A nanobody against a Streptomyces DUF2511 domain-containing protein

An arginine on a loop, with a long, greasy stem and a charged tip, was the most distinctive residue of this site on a DUF2511 domain-containing protein from Streptomyces. Every structure and binding outcome described here was computed, and none was measured.

The target sequence, which may be one domain of the protein: MRTTTPGAAVAAALLLALTTTACTEEEPENEPLPVSSRDFPDGQWPFTVDAGNLTCEEVSVGTALLLEVGGTTYVLNGPATILAEEMGWERMHLIWADDPADSRNKIPTTAVENYAKEHC

The starting nanobody: QVKLEESGGGLVQAGRSLRLSCAASEHLDSDYIVGWFRQAPGKERESVAVIALEFDFISYADSVKGRFTISRDNAKKTLYLQMNSLKPEDTAVYYCAARRVLNREPISWGQGTQVTVSS

This is the structural model for those sequences.
């Protein structure tokens, strides 16, 4: 009846020369996410522009959802709207498309909000 | 500028309720952010509850969440603050405020209504 066998011998594990950049907490919420009308089902792209950069920013009142088009940043939700003046952001109304079935309504932002949840 | 007039303040015992009203001189369209602010003696004015009208987005200060409810009646051009389970620390002058999203004009303030909560 034999006793237990020792595990794998680790020869003198010398210091691994890792490049020691300490992992800093980056701000991933500011990384732009390119989006275009082709990323959405027909009728669910709510903008009068064809493409832009989607960003999510944590602010004191929630998560601000933003679309950057050229040099202009547009607010896409309530948290962003509250900060628009302070941040120099523009109203979504300027790029918010009318519902082609009823011009009294805007195309809902639901698809863009759900897309942001999955990719921000 | 829109004119705002608060009413409904007063002296109330802790644990009780008050409803504040804010009458606006004109209809506030979706270009407005509206809300309630308060200032206790010796403190800075602070946000209590706001609505960004374009998205119907409501935000409350943490200290009032679950106790206070902001609402509005567009037909009456009136903004409300229902204040339940009042505490002595809610004692302040309460202000109604309105501004456009891109606030190119000064924020419109009401004159304020005193709320005093006794132990």
């Amino acid at each position: 009846m034999r006793t237990t066998t020792p595990g794998a011998a680790v020869a003198a594990a010398l210091l691994l020369a890792l490049t020691t950049t300490a992992c800093t907490e980056e701000e991933p919420e500011n990384e732009p996410l390119p989006v275009s009308s082709r990323d959405f089902p027909d009728g669910q792209w709510p903008f009068t522009v064809d493409a832009g950069n989607l960003t999510c920013e944590e602010v004191s009142v929630g998560t601000a959802l933003l679309l950057e088009v050229g040099g202009t940043t547009y607010v896409l939700n309530g948290p962003a709207t509250i900060l628009a003046e302070e941040m120099g952001w523009e109203r979504m109304h300027l790029i918010w498309a009318d519902d082609p079935a009823d011009s009294r309504n805007k195309i809902p932002t639901t698809a863009v909000e759900n897309y942001a949840k999955e990719h921000c | 500028q829109v004119k705002l007039e608060e009413s409904g303040g007063g002296l109330v015992q802790a644990g009780r309720s008050l409803r504040l009203s804010c009458a606006a001189s004109e209809h506030l369209d979706s270009d407005y952010i509206v809300g309630w602010f308060r200032q206790a003696p010796g403190k800075e004015r602070e946000s209590v509850a706001v609505i960004a009208l374009e998205f119907d987005f409501i935000s409350y200060a943490d200290s009032v969440k679950g106790r206070f409810t902001i609402s509005r009646d567009n037909a009456k051009k009136t903004l409300y603050l229902q204040m339940n389970s009042l505490k002595p620390e809610d004692t302040a002058v309460y202000y109604c405020a309105a501004r456009r999203v891109l606030n190119r004009e000064p924020i419109s303030w009401g004159q304020g209504t005193q709320v005093t909560v006794s132990s």

Numbering runs sequentially along each chain, not by an antibody scheme. In the starting model that arginine, target Arg91, formed salt bridges with binder Asp31 in CDR1 and Glu54 in CDR2, while Val101 and Leu102 of CDR3 lay against it. Nearby, a target helix carrying Gly78, Pro79, Thr81, Ile82, Ala84 and Glu85 met all three binder loops. Each design was made from the running best, initially this nanobody.

The first substitution was F57T in CDR2, where the phenylalanine had rested on target Val61, Gly78, Pro79 and Ile82. The result was predicted to be a far looser binder than the start. No reliable pose emerged, so lost coverage of the helix was only a guess at the cause.

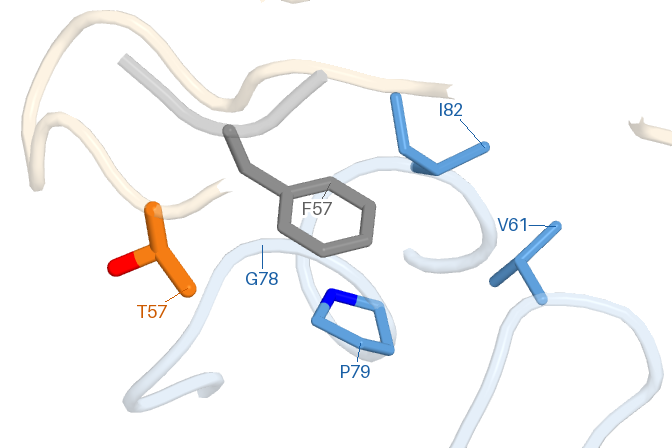
F57T beside target Val61, Gly78, Pro79 and Ile82, with the old side chain gray, the new one orange and target residues blue. Only one of the repeated predictions is pictured each time, with dashes for its possible hydrogen bonds; the text counts only contacts that most of the models share.

L102F changed a CDR3 leucine lying against target Ala84 and Arg91. The binder bearing it was modelled to engage the target much less tightly. The ring kept both contacts and added target Glu90, but binder Asp31 lost its packing on Arg91, Glu54 its salt bridge, and Ile33 its contact with target Thr81. The extra bulk probably disturbed the arrangement around the arginine.

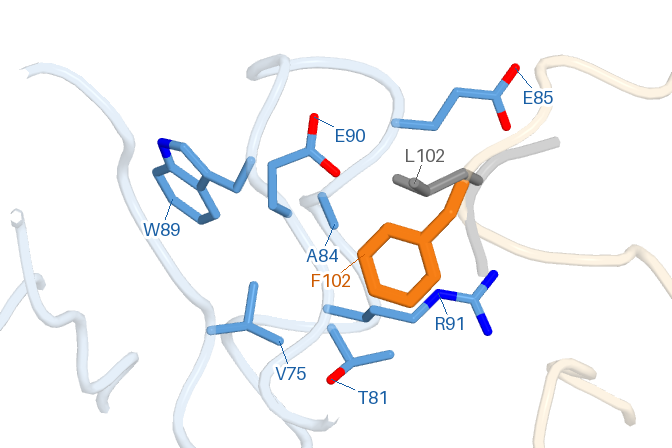
L102F with target residues including Ala84, Glu90 and Arg91.

A52V and S59I came together in CDR2, where Ala52 touched target Thr81 and Ser59 grazed target Val61. In the model the pair appeared to enhance binding, and this became the running best. In a shifted pose, Val52 met target Gly78, Thr81 and Ile82, and Ile59 met target Val61 and Ile82. The added hydrophobic packing presumably outweighed losses that included binder Arg99's hydrogen bond to the Ile82 backbone, though neither substitution could be credited alone.

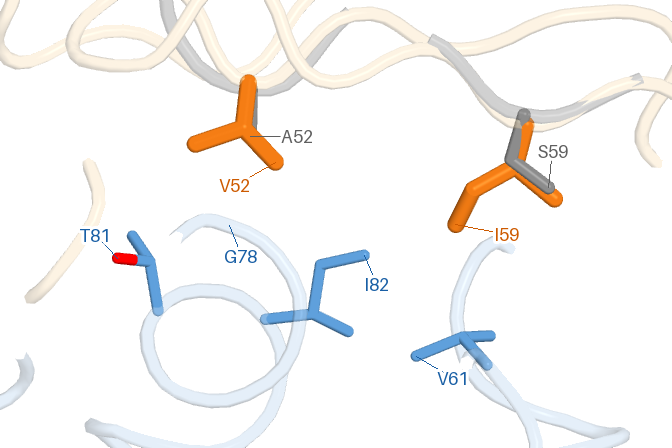
A52V and S59I with target Val61, Gly78, Thr81 and Ile82, the old binder laid onto the new pose.

N103D altered a CDR3 asparagine that by now only brushed target Glu85. By prediction, this variant bound less strongly than the running best. The aspartate found no stable partner, and binder Phe57 came off target Ile82. Repulsion from Glu85 may have contributed in this particular pose.

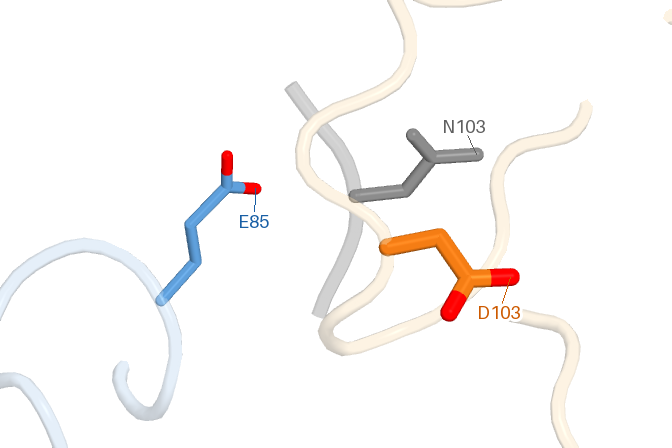
N103D near target Glu85.

V101W enlarged the CDR3 valine seated on target Thr81 and Arg91. The resulting nanobody was computed to be a looser binder. The indole also reached target Val75 and Ala84, but the pose moved, and despite gains elsewhere binder Asp31, Val52 and Glu54 lost packing on target Arg91, Ile82 and Trp96, respectively. Tryptophan seemed to fit only at its neighbours' expense.

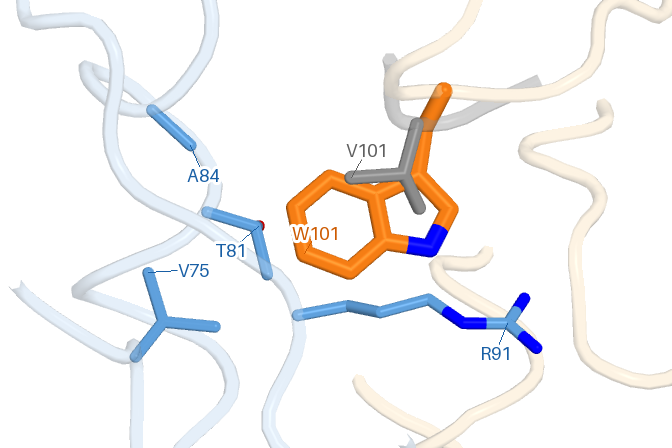
V101W among target Val75, Thr81, Ala84 and Arg91.

F55D replaced a CDR2 ring spread across target Leu76, Asn77, Gly78, Thr81 and Met92. This binder was predicted to engage the target far less tightly. It adopted a different pose, with the aspartate just skimming target His93. A small carboxylate, costly to strip of water, was probably a poor match for the patch the ring had covered.

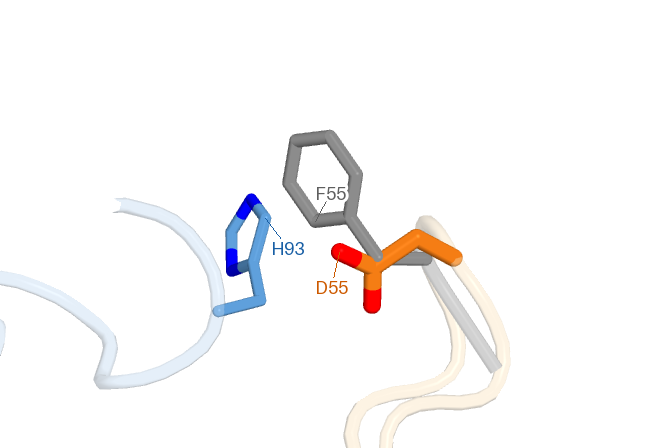
F55D near target His93, the old binder laid onto the new pose.

V52T with F55L changed both that ring and the binder valine on target Gly78, Thr81 and Ile82. As modelled, the combination appeared to impair binding. Thr52 lost Gly78, and Leu55 held target Asn77, Met92 and Trp96 but no longer the helix, although binder Arg99 regained its hydrogen bond. Thinner packing on the helix was a plausible cause, from either substitution or both.

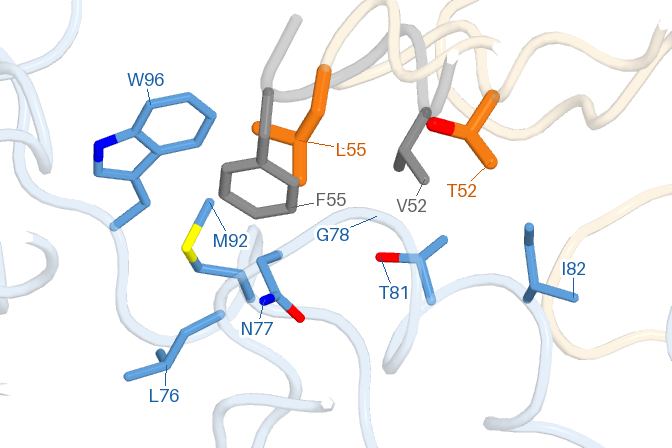
F55L and V52T with target Leu76, Asn77, Gly78, Thr81, Ile82, Met92 and Trp96.

F55S put serine in place of the same phenylalanine, which spanned the target from Leu76 to Met92. The variant was expected to bind much less strongly. The pose shifted and the serine hardly reached target Gly78, while binder Arg99's hydrogen bond again returned. Since a neutral residue also fared badly, the missing ring probably mattered apart from any charge.

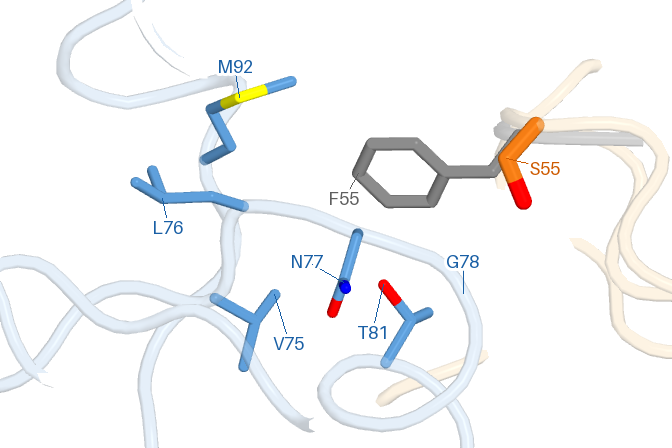
F55S with target Val75, Leu76, Asn77, Gly78, Thr81 and Met92.

F57E revisited the CDR2 phenylalanine on target Val61, Gly78, Pro79 and Ile82. The product was predicted to be a tighter binder and became the running best, carrying A52V and S59I with it. The glutamate lay against Gly78 and hydrogen-bonded to its backbone. Gly78 began the helix, where free amide groups generally welcome a carboxylate, an interaction the short, neutral threonine tried on the starting nanobody probably could not match. The pose also shifted: binder Ile33 settled on target Thr81 and Ile82, and binder Glu54 bonded to the target His93 backbone, while binder Phe55 and Ile59 gave up some packing.

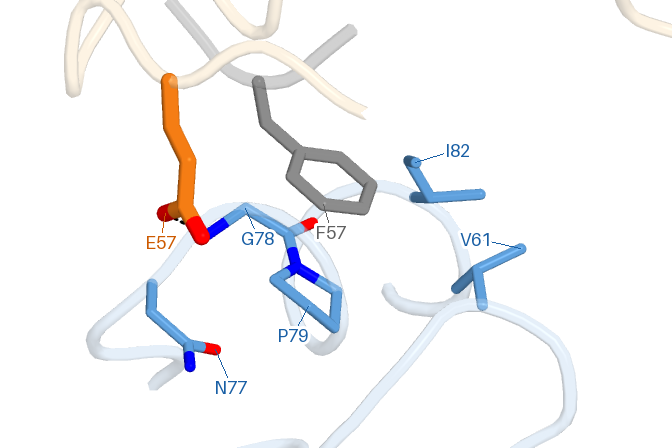
F57E with target Val61, Asn77, Gly78, Pro79 and Ile82.

N103D was then made in this background, with the asparagine still grazing target Glu85. The binder bearing it was computed to engage the target more tightly, and it became the running best. The aspartate likewise only grazed Glu85. Binder Ile59 regained target Ile82, while binder Leu102 loosened from the helix and Glu54 lost its backbone hydrogen bond. These contacts did not explain the gain, but the substitution's effect evidently depended on its background.

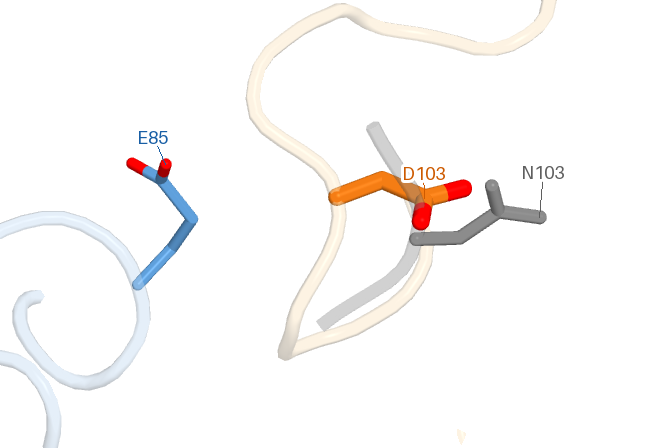
N103D alongside target Glu85.

E54F replaced the CDR2 glutamate that paired with target Arg91 and leaned on His93 and Trp96. In the model it appeared to impair binding severely. The ring lay against target Met92, His93 and Trp96, but the salt bridge was gone, as was binder Asp31's packing on the arginine. Hydrophobic contact apparently could not stand in for the charge pair.

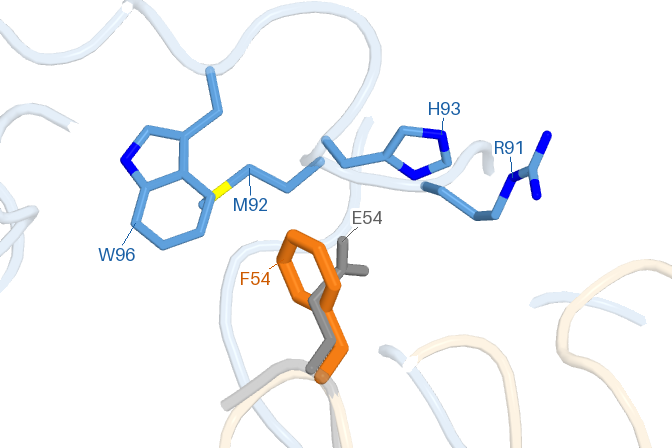
E54F with target Arg91, Met92, His93 and Trp96.

S30I changed a CDR1 serine at the fringe of target Arg91. The variant was predicted to bind less strongly. Isoleucine made only glancing contact with target Arg91 and His93, so it may have added a greasy side chain with nowhere to bury it.

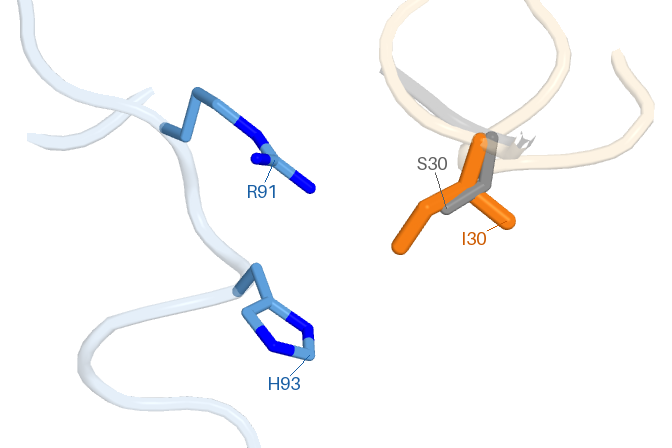
S30I near target Arg91 and His93.

F55P was paired with L102I. Binder Phe55 now sat on target Leu76, Asn77, Met92 and Trp96, while binder Leu102 skimmed target Ala84, Glu85, Trp89, Glu90 and Arg91. The result was computed to be a far looser binder. It had no dependable pose. Proline both removed the ring and constrained the CDR2 backbone, making it the likelier culprit, though the two effects were not separated.

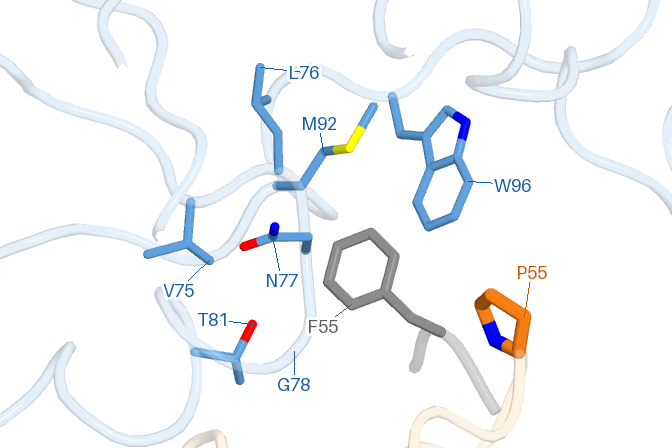
F55P with target residues including Leu76, Asn77, Met92 and Trp96, the variant laid onto the earlier design's pose.

S30L and L102F together changed two binder residues in light contact with target Arg91. This nanobody was modelled to engage the target less tightly. Leu30 found no lasting contact, and Phe102 again pressed on target Ala84, Glu90 and Arg91. As with L102F alone, binder Asp31's packing and Glu54's salt bridge disappeared, suggesting that the ring competed with them for the arginine.

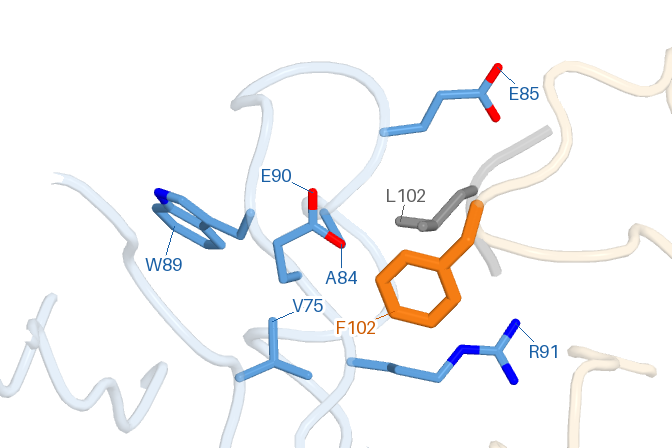
L102F with target Val75, Ala84, Glu85, Trp89, Glu90 and Arg91.

E54D and L102V shortened both the binder glutamate on target Arg91, His93 and Trp96 and the loosely placed CDR3 leucine. As modelled, they appeared to impair binding. Asp54 kept the salt bridge but lost His93 and Trp96, Val102 scarcely met target Glu85, and binder Asp31 lost its packing on Arg91. Reach as well as charge may have mattered at position 54, although the valine could have shared the blame.

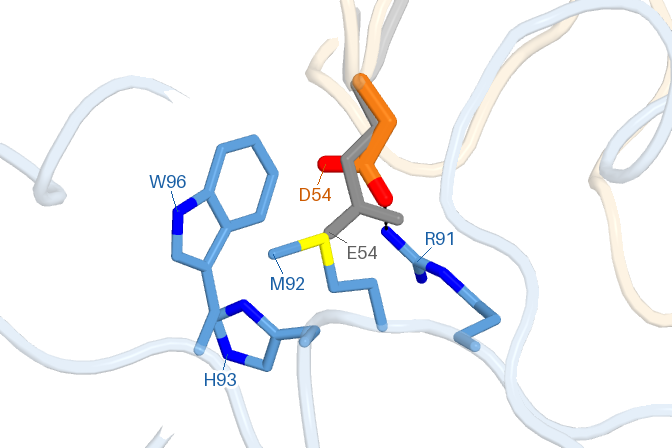
E54D with target Arg91, Met92, His93 and Trp96.

V52S and R104Y replaced the CDR2 valine on target Gly78, Thr81 and Ile82 and a CDR3 arginine lying against target Glu85. The variant was expected to bind far less strongly. No pose could be trusted, so contacts offered no explanation. Losing either nonpolar packing on the helix or a positive charge near Glu85 might have been responsible.

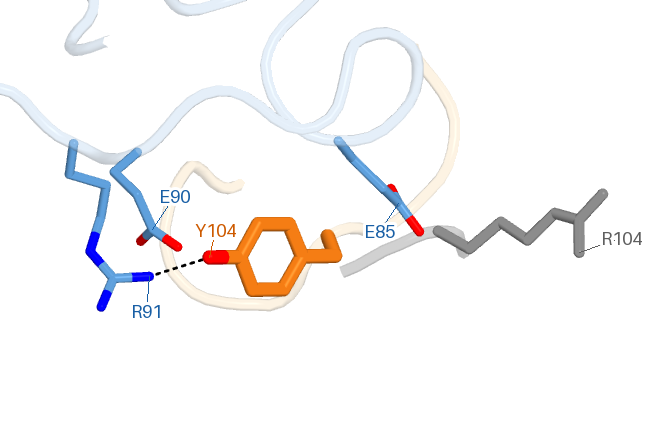
R104Y with target Glu85, Glu90 and Arg91.

V101D put an acid in place of the CDR3 valine on target Thr81 and Arg91. This gave a much looser binder by prediction. The aspartate formed its own salt bridge with Arg91 but left Thr81, and binder Asp31 and Arg104 lost their packing. With the arginine already paired, another acid probably added little to offset the lost nonpolar contact.

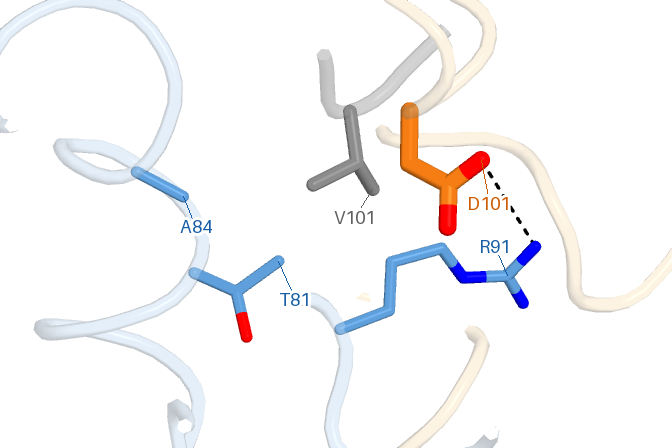
V101D with target Thr81, Ala84 and Arg91.

I33T came with L102V, changing the CDR1 isoleucine on target Thr81 and Ile82 and the CDR3 leucine at the edge of the site. The binder bearing both was predicted to engage the target far less tightly. Thr33 only brushed Thr81, Val102 leaned on target Arg91, and binder Arg99 lost its backbone hydrogen bond. New salt bridges to target Glu85 and Glu90 did not compensate. A weakened grip on the helix was plausible, but I33T was not tested alone.

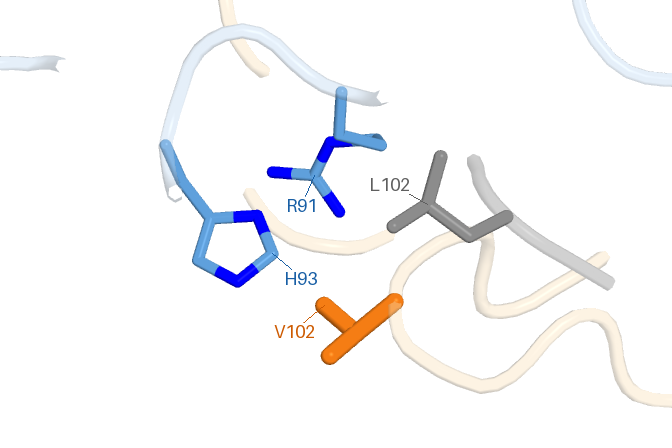
L102V with target Arg91 and His93, the old binder laid onto the new pose.

D31Q changed the CDR1 aspartate that lay against target Arg91 and formed a salt bridge with it. The variant was computed to bind less strongly. Glutamine hardly touched the arginine, and although binder Leu102 gained packing, Ile59 and Arg104 lost some. The missing charge pair was the simplest explanation.

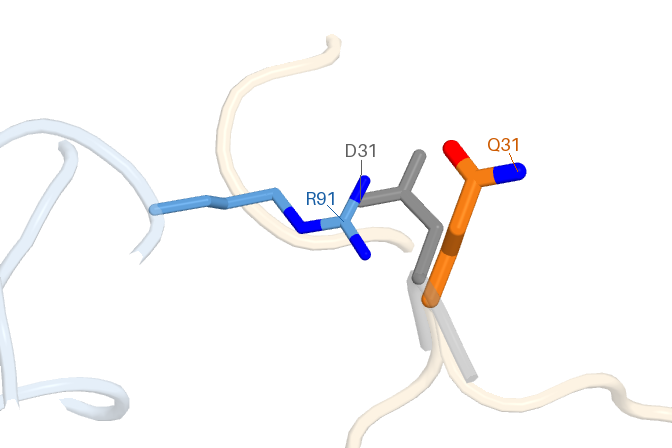
D31Q beside target Arg91.

The best design overall carried A52V, S59I, F57E and N103D. It was predicted to bind far better than the start, with a confidently modelled interface.

Its sequence: QVKLEESGGGLVQAGRSLRLSCAASEHLDSDYIVGWFRQAPGKERESVAVIVLEFDEIIYADSVKGRFTISRDNAKKTLYLQMNSLKPEDTAVYYCAARRVLDREPISWGQGTQVTVSS

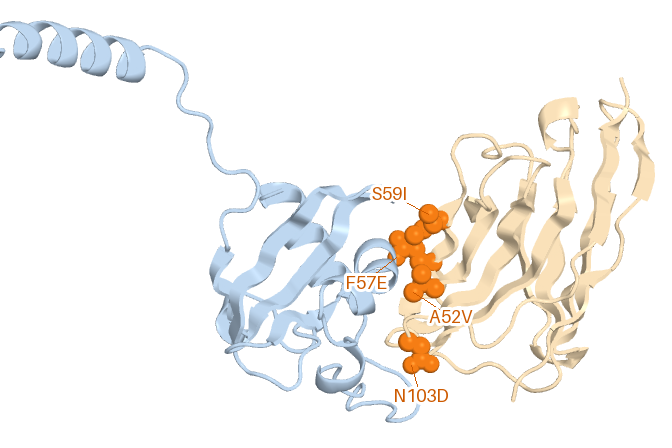
The whole final complex, with the target pale blue, the binder pale orange and the side chains that differ from the start as orange spheres.

Taken together, the predictions favored a binder that met target Arg91 with acids and the neighbouring helix with aliphatic side chains. On the binder, Asp31 and Glu54 supplied the salt bridges, the glutamate also reaching target His93 and Trp96. Binder Ile33, Val52 and Ile59 covered the helix around target Thr81 and Ile82, and a compact valine at binder position 101 spanned helix and arginine better than tryptophan or aspartate. Binder position 55 did best with phenylalanine against target Leu76, Asn77 and Met92, and position 57 with glutamate at the start of the helix. Aspartate at binder position 103 was favored only once that glutamate was present.

The predictions argued against removing the binder's ring at 55 or its acids at 31 and 54, adding aromatic bulk at 101 or 102, and placing a hydrophobic residue at 30. Small polar residues at 33 and 52 also looked unfavorable, though they appeared only in paired substitutions. Extra contacts from a new side chain did not improve predicted binding when they came at the cost of the acids' hold on target Arg91.